# Designing an antibody Fv against the crAss001_48 related protein

The target is the crAss001_48 related protein from Limosilactobacillus, possibly one domain of it: MIKENEPDYIKRMHEELDMLGLRIEKLKAFYNTRYMRRLPEFTCYLMKKQLKLMKAYQETLKLRIKYEESEVKEHEESTGE

The starting Fv, with its heavy chain (HC) and light chain (LC) each numbered sequentially: VH: QVQLQESGPGLVKPSETLSLTCTVSGFSVSSRVHHWVRQAPGKGLEWLGVIYRSGQTKYNTPFTSRLTISVDTSKNQFSLKLSSVTAADTAVYYCARDHIPALDHWGQGTLVTVSS VL: EIVLTQSPDFQSVTPKEKVTITCRASQSVESNLHWYQQKPDQSPKLLIKHATELESGIPSRFSGSGSGTDFTLTINSLEAEDAATYYCQQSDSPPWTFGQGTKLEIK

Structure prediction before any mutation:
């Protein structure tokens, strides 16, 4: 049995980050296809905006994970001795 | 301590399948995201692909038809299979662990030679 | 695919001098740029993550700077053990890509 000290909420943030990354890449891939040229301009505008917002969420989620992981590590070190 | 170690045959014949395993210790293989990277002799690093915690994979474009990355949680391992190999696939193969998303831990590498 | 171009390809450097290695991306990678050191016959070792963050256990003579398309790895006061090949790597968009490498030699 492998010991892990990662709280469940941190595990869920990592899973969300993985899924968000995959969704971002799917949107980028579709945006770069020839099919984009057949979509209305407003649809393309909204997809661009969606991508921007998803990337901003991704950056924030990375920072949240870094912060929460550092808090867990500090707690373990202070309780060790 | 976090450790990754590659294992598998060092010699593979052309047209056959290259098969490697990365054994991880100090963490559960299913709790992290993992990558394979290779380096041809005297050349730079080439990213091959990733397996996410969900089991979903993403492969570098030239390898999408030949590459499979998988996980065996019972053995705490993840693996690489590269089919239809040629001499161009001769390289040192590294497994690596992703953390947000820098590759913070690497295996020591294993040389695989493709030769008749 | 995002191409990373390092400069220089090779540099011979006197100990205790300052070394600067650059990495230019073909499109913005924001801060998703990492630096690795690879010594002969060894695996790569993470030095700098997210453009500027020094990895734990790495000497403070290493530092990183930049964002977007232009990045720099700096070694203040080079030491003999710093002889290695250095790679930048982007994690902004798959496929993940590496620069071609910069080889540093002492002398």
């Amino acid at each position: 049995m492998i010991k892990e000290n990662e709280p469940d909420y941190i595990k869920r943030m990592h899973e969300e980050l993985d899924m968000l990354g995959l969704r971002i890449e799917k949107l980028k891939a579709f945006y770069n296809t020839r099919y984009m040229r057949r979509l209305p301009e407003f649809t393309c505008y909204l997809m661009k905006k969606q991508l921007k917002l998803m990337k901003a969420y991704q950056e924030t989620l990375k920072l949240r994970i870094k912060y929460e992981e550092s808090e867990v590590k500090e707690h373990e070190e202070s309780t060790g001795e | 301590q976090v450790q990754l170690q590659e294992s598998g045959p060092g010699l593979v014949k052309p047209s056959e399948t290259l098969s490697l395993t990365c054994t991880v210790s100090g963490f559960s293989v299913s709790s992290r995201v993992h990558h394979w990277v290779r380096q041809a002799p005297g050349k730079g690093l080439e990213w091959l692909g990733v397996i996410y915690r969900s089991g979903q994979t993403k492969y570098n474009t030239p390898f999408t038809s030949r590459l499979t990355i998988s996980v065996d949680t019972s053995k705490n391992q993840f693996s690489l299979k590269l089919s239809s190999v040629t001499a161009a696939d001769t390289a040192v193969y590294y497994c690596a662990r992703d953390h947000i998303p820098a590759l913070d831990h690497w295996g020591q590498g294993t040389l695989v030679t493709v030769s008749s | 695919e995002i191409v990373l171009t390092q400069s220089p390809d090779f540099q011979s450097v006197t100990p205790k001098e300052k070394v600067t290695i650059t990495c230019r991306a073909s499109q913005s990678v924001e801060s998703n740029l990492h630096w690795y050191q690879q010594k002969p016959d060894q695996s790569p070792k993470l030095l700098i993550k997210h453009a500027t963050e020094l990895e734990s256990g790495i000497p403070s003579r290493f530092s990183g700077s930049g964002s977007g398309t232009d990045f720099t790895l700096t070694i203040n006061s080079l030491e003999a053990e710093d002889a290695a090949t250095y790679y930048c790597q982007q994690s902004d968009s798959p496929p993940w890509t590496f620069g071609q490498g910069t080889k540093l030699e002492i002398k």

Every structure and binding effect described here is a computational prediction, not a measurement.

## CDR-H1 and CDR-L3

Round 1. Suppose HC S28V and LC P94L are present. Does the Fv become a poorer binder than the starting design?

Result: No, it is predicted to be a better one. LC P94 rests against target E25, and leucine keeps that contact while adding a backbone hydrogen bond, plausibly because it has the backbone NH that proline lacks. LC D92 also gains a backbone hydrogen bond to target K28. HC S28 only grazes target I2 and E4, and valine finds no lasting contact. Elsewhere, HC H99 stops packing against target E69, and LC H50 loses its hydrogen bond to target K66.

Neither change can take sole credit. Both carry forward into the reference, meaning the best design so far.

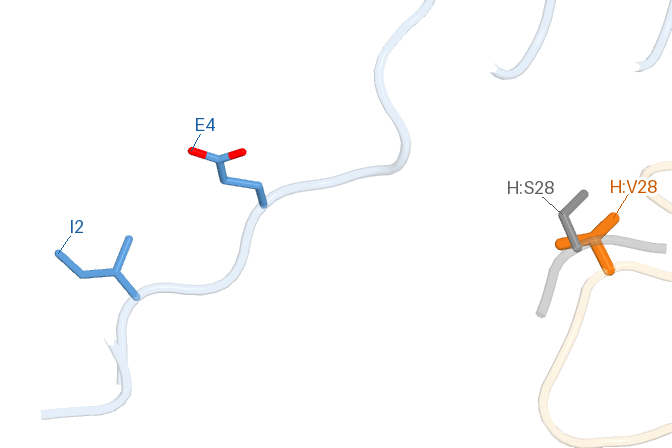
HC S28V near target I2 and E4, with the old side chain in gray, the new one in orange and target residues in blue. These views use one predicted model apiece and draw its polar contacts as dashes; the text counts only contacts that most of the models share.

Round 2. Does the LC L94R variant bind the target more tightly than the reference does?

Result: No, far less tightly, by prediction. Leucine lies against target E25 and hydrogen-bonds to it through the backbone. Arginine might seem a natural partner for a glutamate, yet the variant cannot be placed reliably on the target, so there are no new contacts to interpret. The long, charged side chain may fit this spot poorly. LC L94 stays.

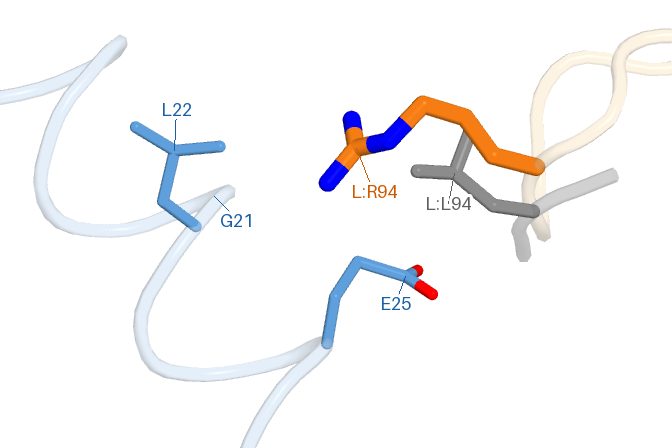
LC L94R with target G21, L22 and E25.

## The heavy-chain loops

Round 3. A quick question: do HC Y52L and HC Q56G make the Fv bind better?

Result: No, predicted binding is far worse. In the reference, HC Y52 of CDR-H2 lies across target D18 and L22, while HC Q56 brushes target M19 and L22. The variant gives no trustworthy bound structure. Losing a broad aromatic ring from the helix surface is a plausible cause, but glycine may also loosen the loop. Both changes are dropped.

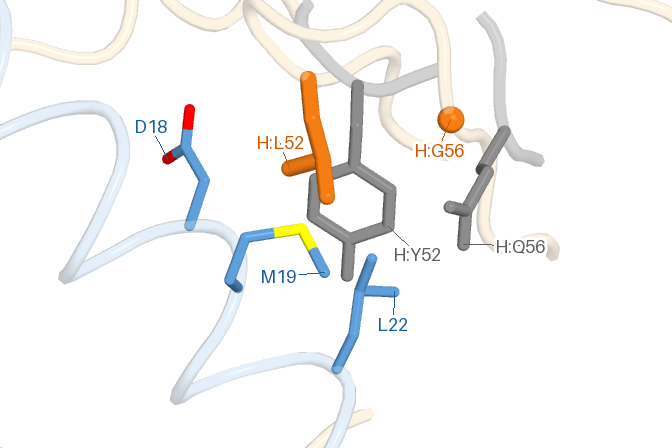
HC Y52L and HC Q56G with target D18, M19 and L22.

Round 4. Good or bad for binding: HC R32Y together with HC I100V?

Result: Good, according to the prediction. At HC position 32, neither the reference's arginine nor the new tyrosine holds a steady contact. In CDR-H3, HC I100 sits against target H14, L17, K62 and I65, whereas the shorter valine reaches only L17 and K62. These contacts do not explain the gain, and either change could be responsible. Both join the reference.

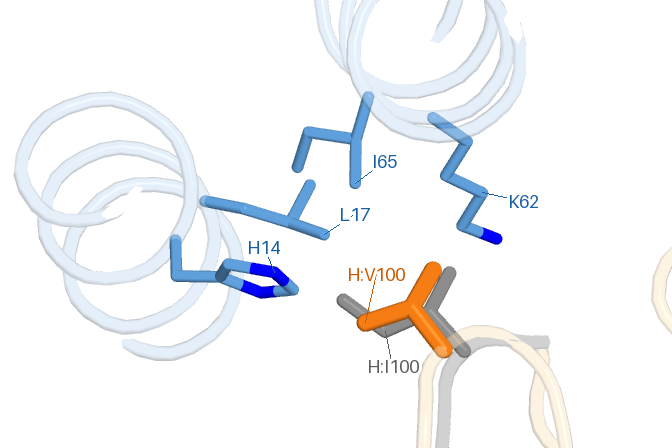
HC I100V with target H14, L17, K62 and I65.

## The light-chain loops and CDR-H1

Round 5. Will LC H50R let the Fv engage the target more strongly?

Result: No, it is expected to engage less strongly. LC H50, in CDR-L2, hydrogen-bonds to target E59. Arginine turns this into a salt bridge and also leans on target L63, so the contacts look favorable and leave the decline unexplained. One possibility is that a positive charge is costly near target K62 and K66. The reference keeps histidine.

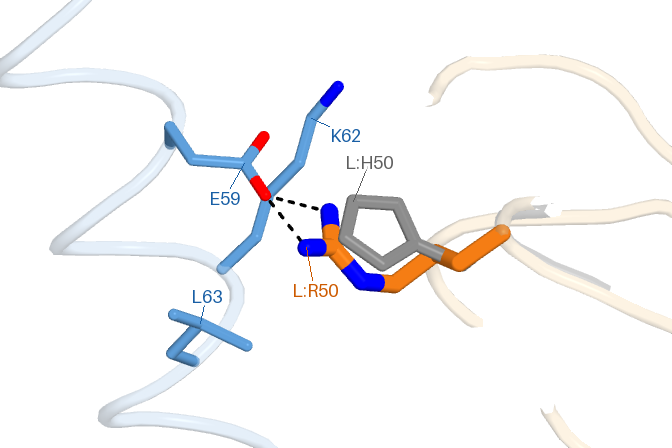
LC H50R with target E59, K62 and L63.

Round 6. Suppose HC V28S and LC E53T are present. Does the Fv become a poorer binder?

Result: Yes, a poorer one in the prediction. LC E53, in CDR-L2, lies along target K66 and forms a salt bridge with it. The shorter, neutral threonine offers only a hydrogen bond, and the salt bridge from LC E30 to target K55 also disappears. HC position 28 skims target E4 as either valine or serine. Lost charge pairing is the likelier cause, though the changes are not separated here. Neither is kept.

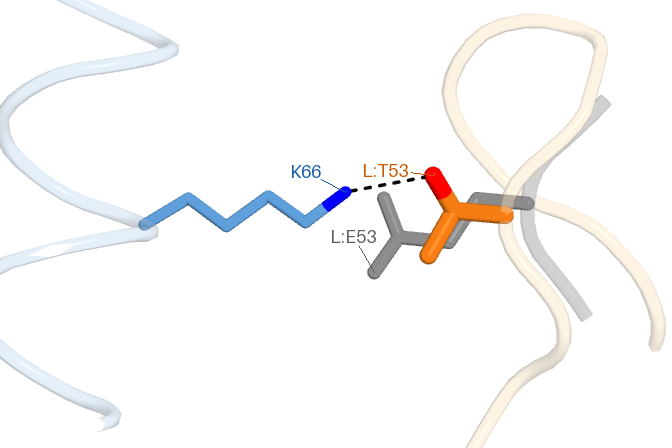
LC E53T with target K66.

Round 7. Does the variant with LC S93D and LC L94K bind more tightly than the reference does?

Result: No, it is modelled as binding less tightly. LC S93 hydrogen-bonds to target K28. Aspartate packs against that lysine and forms a salt bridge, but also brings negative charge close to target E25. Lysine at LC position 94 still touches E25, without leucine's backbone hydrogen bond.

Although LC N32 gains a hydrogen bond to target E59, the salt bridges from LC D92 to target K28 and LC E30 to target K55 break, and HC K58 leaves target L22. The added charges seem to upset an existing network, and both are discarded.

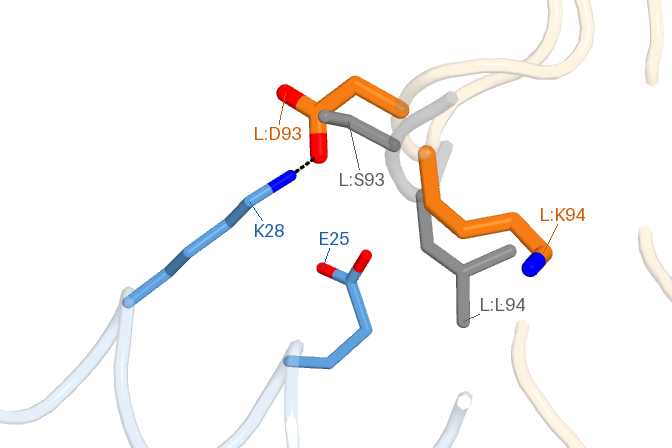
LC S93D and LC L94K with target E25 and K28.

Round 8. Does HC F27Y make the Fv bind the target better?

Result: No, predicted binding stays about the same. This CDR-H1 position makes only glancing contact with target E4, whichever ring it carries, so the added hydroxyl appears to have little to do. The reference retains HC F27.

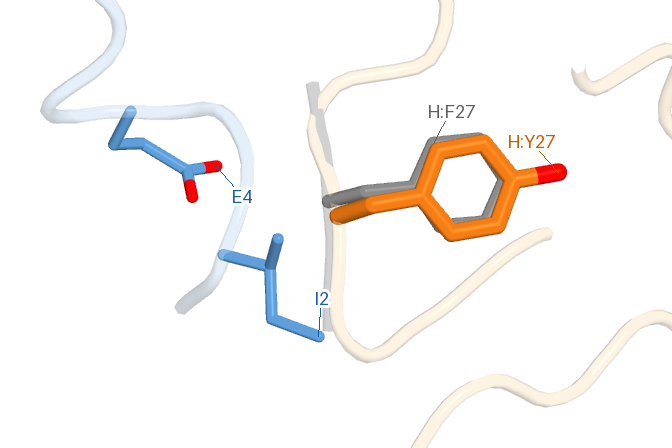
HC F27Y with target I2 and E4.

Round 9. Good or bad for binding: LC E53S?

Result: Bad, as computed. Like threonine, serine hydrogen-bonds to target K66 but gives up glutamate's packing and salt bridge. Because this change comes alone, it strengthens the inference that K66 prefers a longer, negatively charged partner to a small hydroxyl side chain. LC E53 stays.

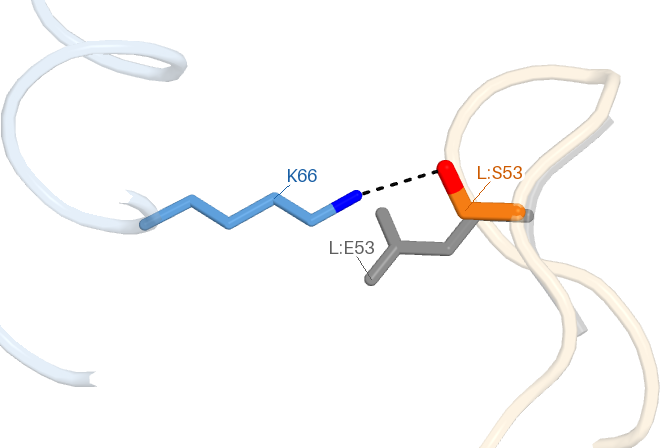
LC E53S with target K66.

## CDR-H3, CDR-L3 and the loops around them

Round 10. Will HC P101T let the Fv engage the target more strongly?

Result: Yes, more strongly, the prediction says. HC P101, in CDR-H3, has no lasting contact with the target, whereas threonine settles against target K62. LC H50 trades its hydrogen bond to target E59 for packing against target K66, and HC V100 loses touch with target L17. The gain may come from the new contact or from freeing the loop of proline's constraint. HC T101 enters the reference.

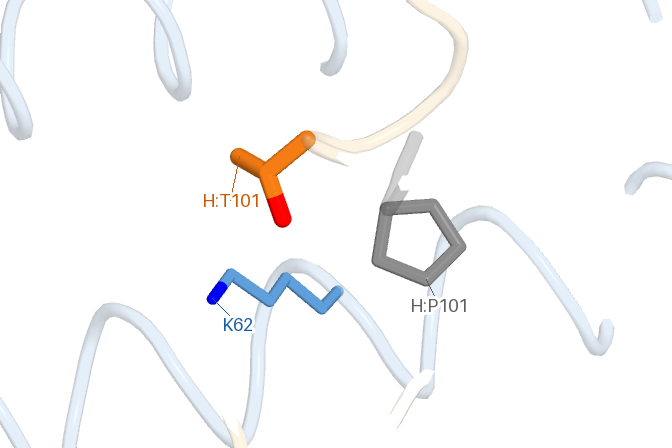
HC P101T with target K62.

Round 11. Suppose LC D92Y is present. Does the Fv become a poorer binder?

Result: Yes, it is predicted to be a much poorer one. LC D92, in CDR-L3, forms salt bridges with target K28 and K55, plus a backbone hydrogen bond to K28. Tyrosine packs against K55 and makes its backbone hydrogen bond there instead. A neutral ring cannot balance the lysines' charge, which probably explains the large loss. Aspartate is retained.

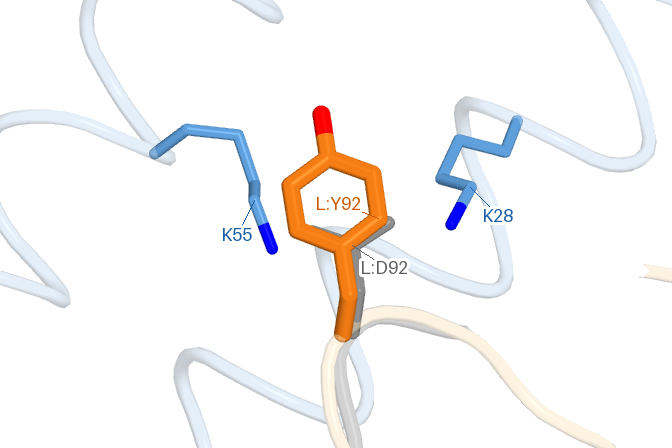
LC D92Y with target K28 and K55.

Round 12. Does the HC H99N variant bind more tightly than the reference does?

Result: No, its computed binding is weaker. HC H99, in CDR-H3, hydrogen-bonds to target E69, while asparagine makes no stable target contact. Asparagine can also donate hydrogen bonds, so the problem may be its reach or geometry. The reference is unchanged.

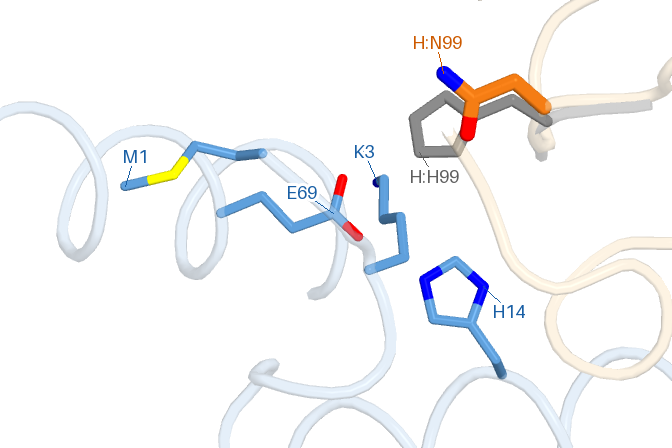
HC H99N with target M1, K3, H14 and E69.

Round 13. Do LC E53T and LC D92E together make the Fv bind better?

Result: No, it is expected to bind worse. Glutamate at LC position 92 preserves the salt bridges to target K28 and K55 and the backbone hydrogen bond to K28. Threonine at LC position 53 gives up the packing and salt bridge with target K66, scarcely reaching it, and HC T101 loses contact with target K62. The decline fits the other losses of LC E53, but LC D92E may contribute. Neither carries forward.

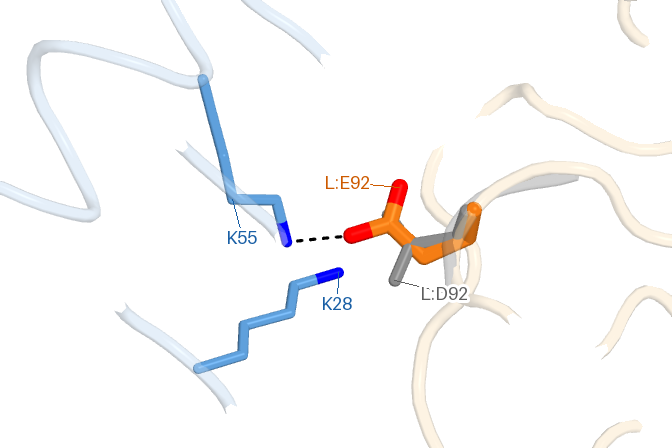
LC D92E with target K28 and K55.

Round 14. Good or bad for binding: HC Q56L together with LC D92E?

Result: Bad, in the prediction. HC position 56 rests on target L22 as either glutamine or leucine, and LC E92 again keeps aspartate's contacts. Once more, HC T101 comes away from target K62. That shared loss suggests the longer acid shifts how the Fv sits, although LC D92E is never tested alone. Both changes are set aside.

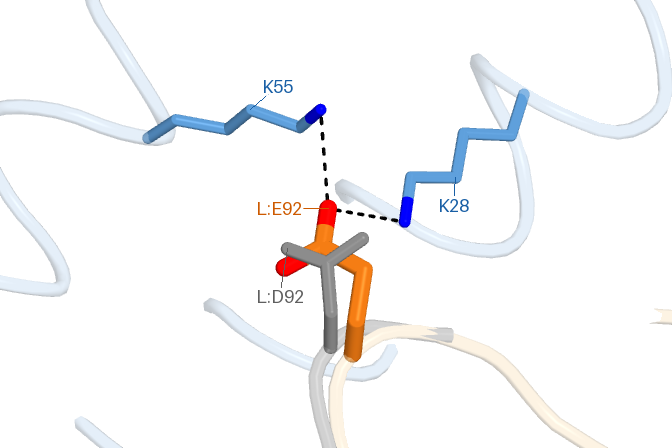
LC D92E beside target K28 and K55.

Round 15. Will HC R97A and LC L94F let the Fv engage the target more strongly?

Result: No, far less strongly, as modelled. Phenylalanine keeps leucine's packing and backbone hydrogen bond with target E25, and HC position 97 has no steady target contact before or after. HC H99 gains packing against target H14, while LC H50 loses it against target K66. These shifts do not explain so large a drop. Arginine may support the base of CDR-H3, or phenylalanine may be too bulky. Neither change is kept.

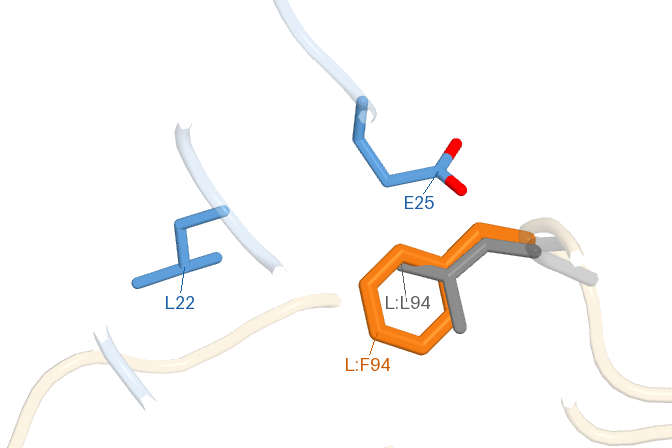
LC L94F with target L22 and E25.

## The whole interface

The best design is the reference set in round 10, carrying HC S28V, R32Y, I100V and P101T with LC P94L. It is predicted to bind far better than the start, and its interface is modelled with confidence.

Its sequence: VH: QVQLQESGPGLVKPSETLSLTCTVSGFVVSSYVHHWVRQAPGKGLEWLGVIYRSGQTKYNTPFTSRLTISVDTSKNQFSLKLSSVTAADTAVYYCARDHVTALDHWGQGTLVTVSS VL: EIVLTQSPDFQSVTPKEKVTITCRASQSVESNLHWYQQKPDQSPKLLIKHATELESGIPSRFSGSGSGTDFTLTINSLEAEDAATYYCQQSDSLPWTFGQGTKLEIK

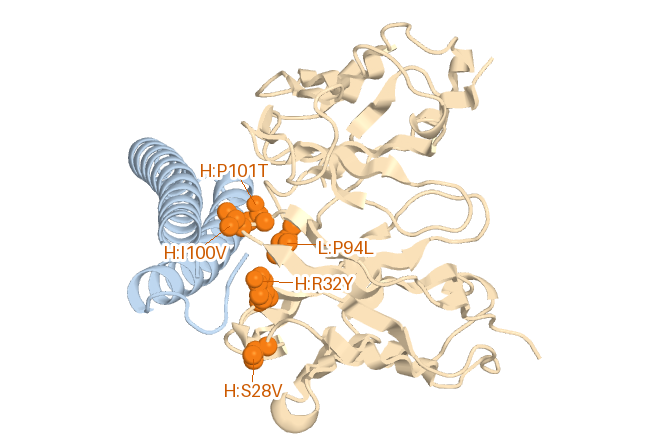
The whole final complex, with the target in pale blue, the binder in pale orange and the side chains that differ from the start as orange spheres.

## What this target wants from a binder

The predictions favor acidic light-chain residues facing the lysines on the target's helices. The clearest cases are aspartate at LC 92 for target K28 and K55, and glutamate at LC 53 for target K66. Around them, LC E30 pairs with target K55, while the neutral, polar LC S93 and N32 hydrogen-bond to target K28 and K62, respectively. Designs with leucine at LC 94, against target E25, fare best.

On the heavy chain, the favored design places the aromatic HC Y52 on target D18 and L22, with HC Q56 and K58 also covering L22. The positive HC R53 meets target H14 and D18, though it is never varied. In CDR-H3, the predictions favor histidine at HC 99 for target E69 and threonine at HC 101, which joins the compact HC V100 against target K62.

They argue against tyrosine at LC 92, small neutral residues at LC 53, asparagine at HC 99, and arginine at LC 50 or 94, even with a target glutamate nearby. Paired changes also suggest caution about replacing HC Y52 or R97, lengthening LC D92, or adding charges at LC 93 and 94.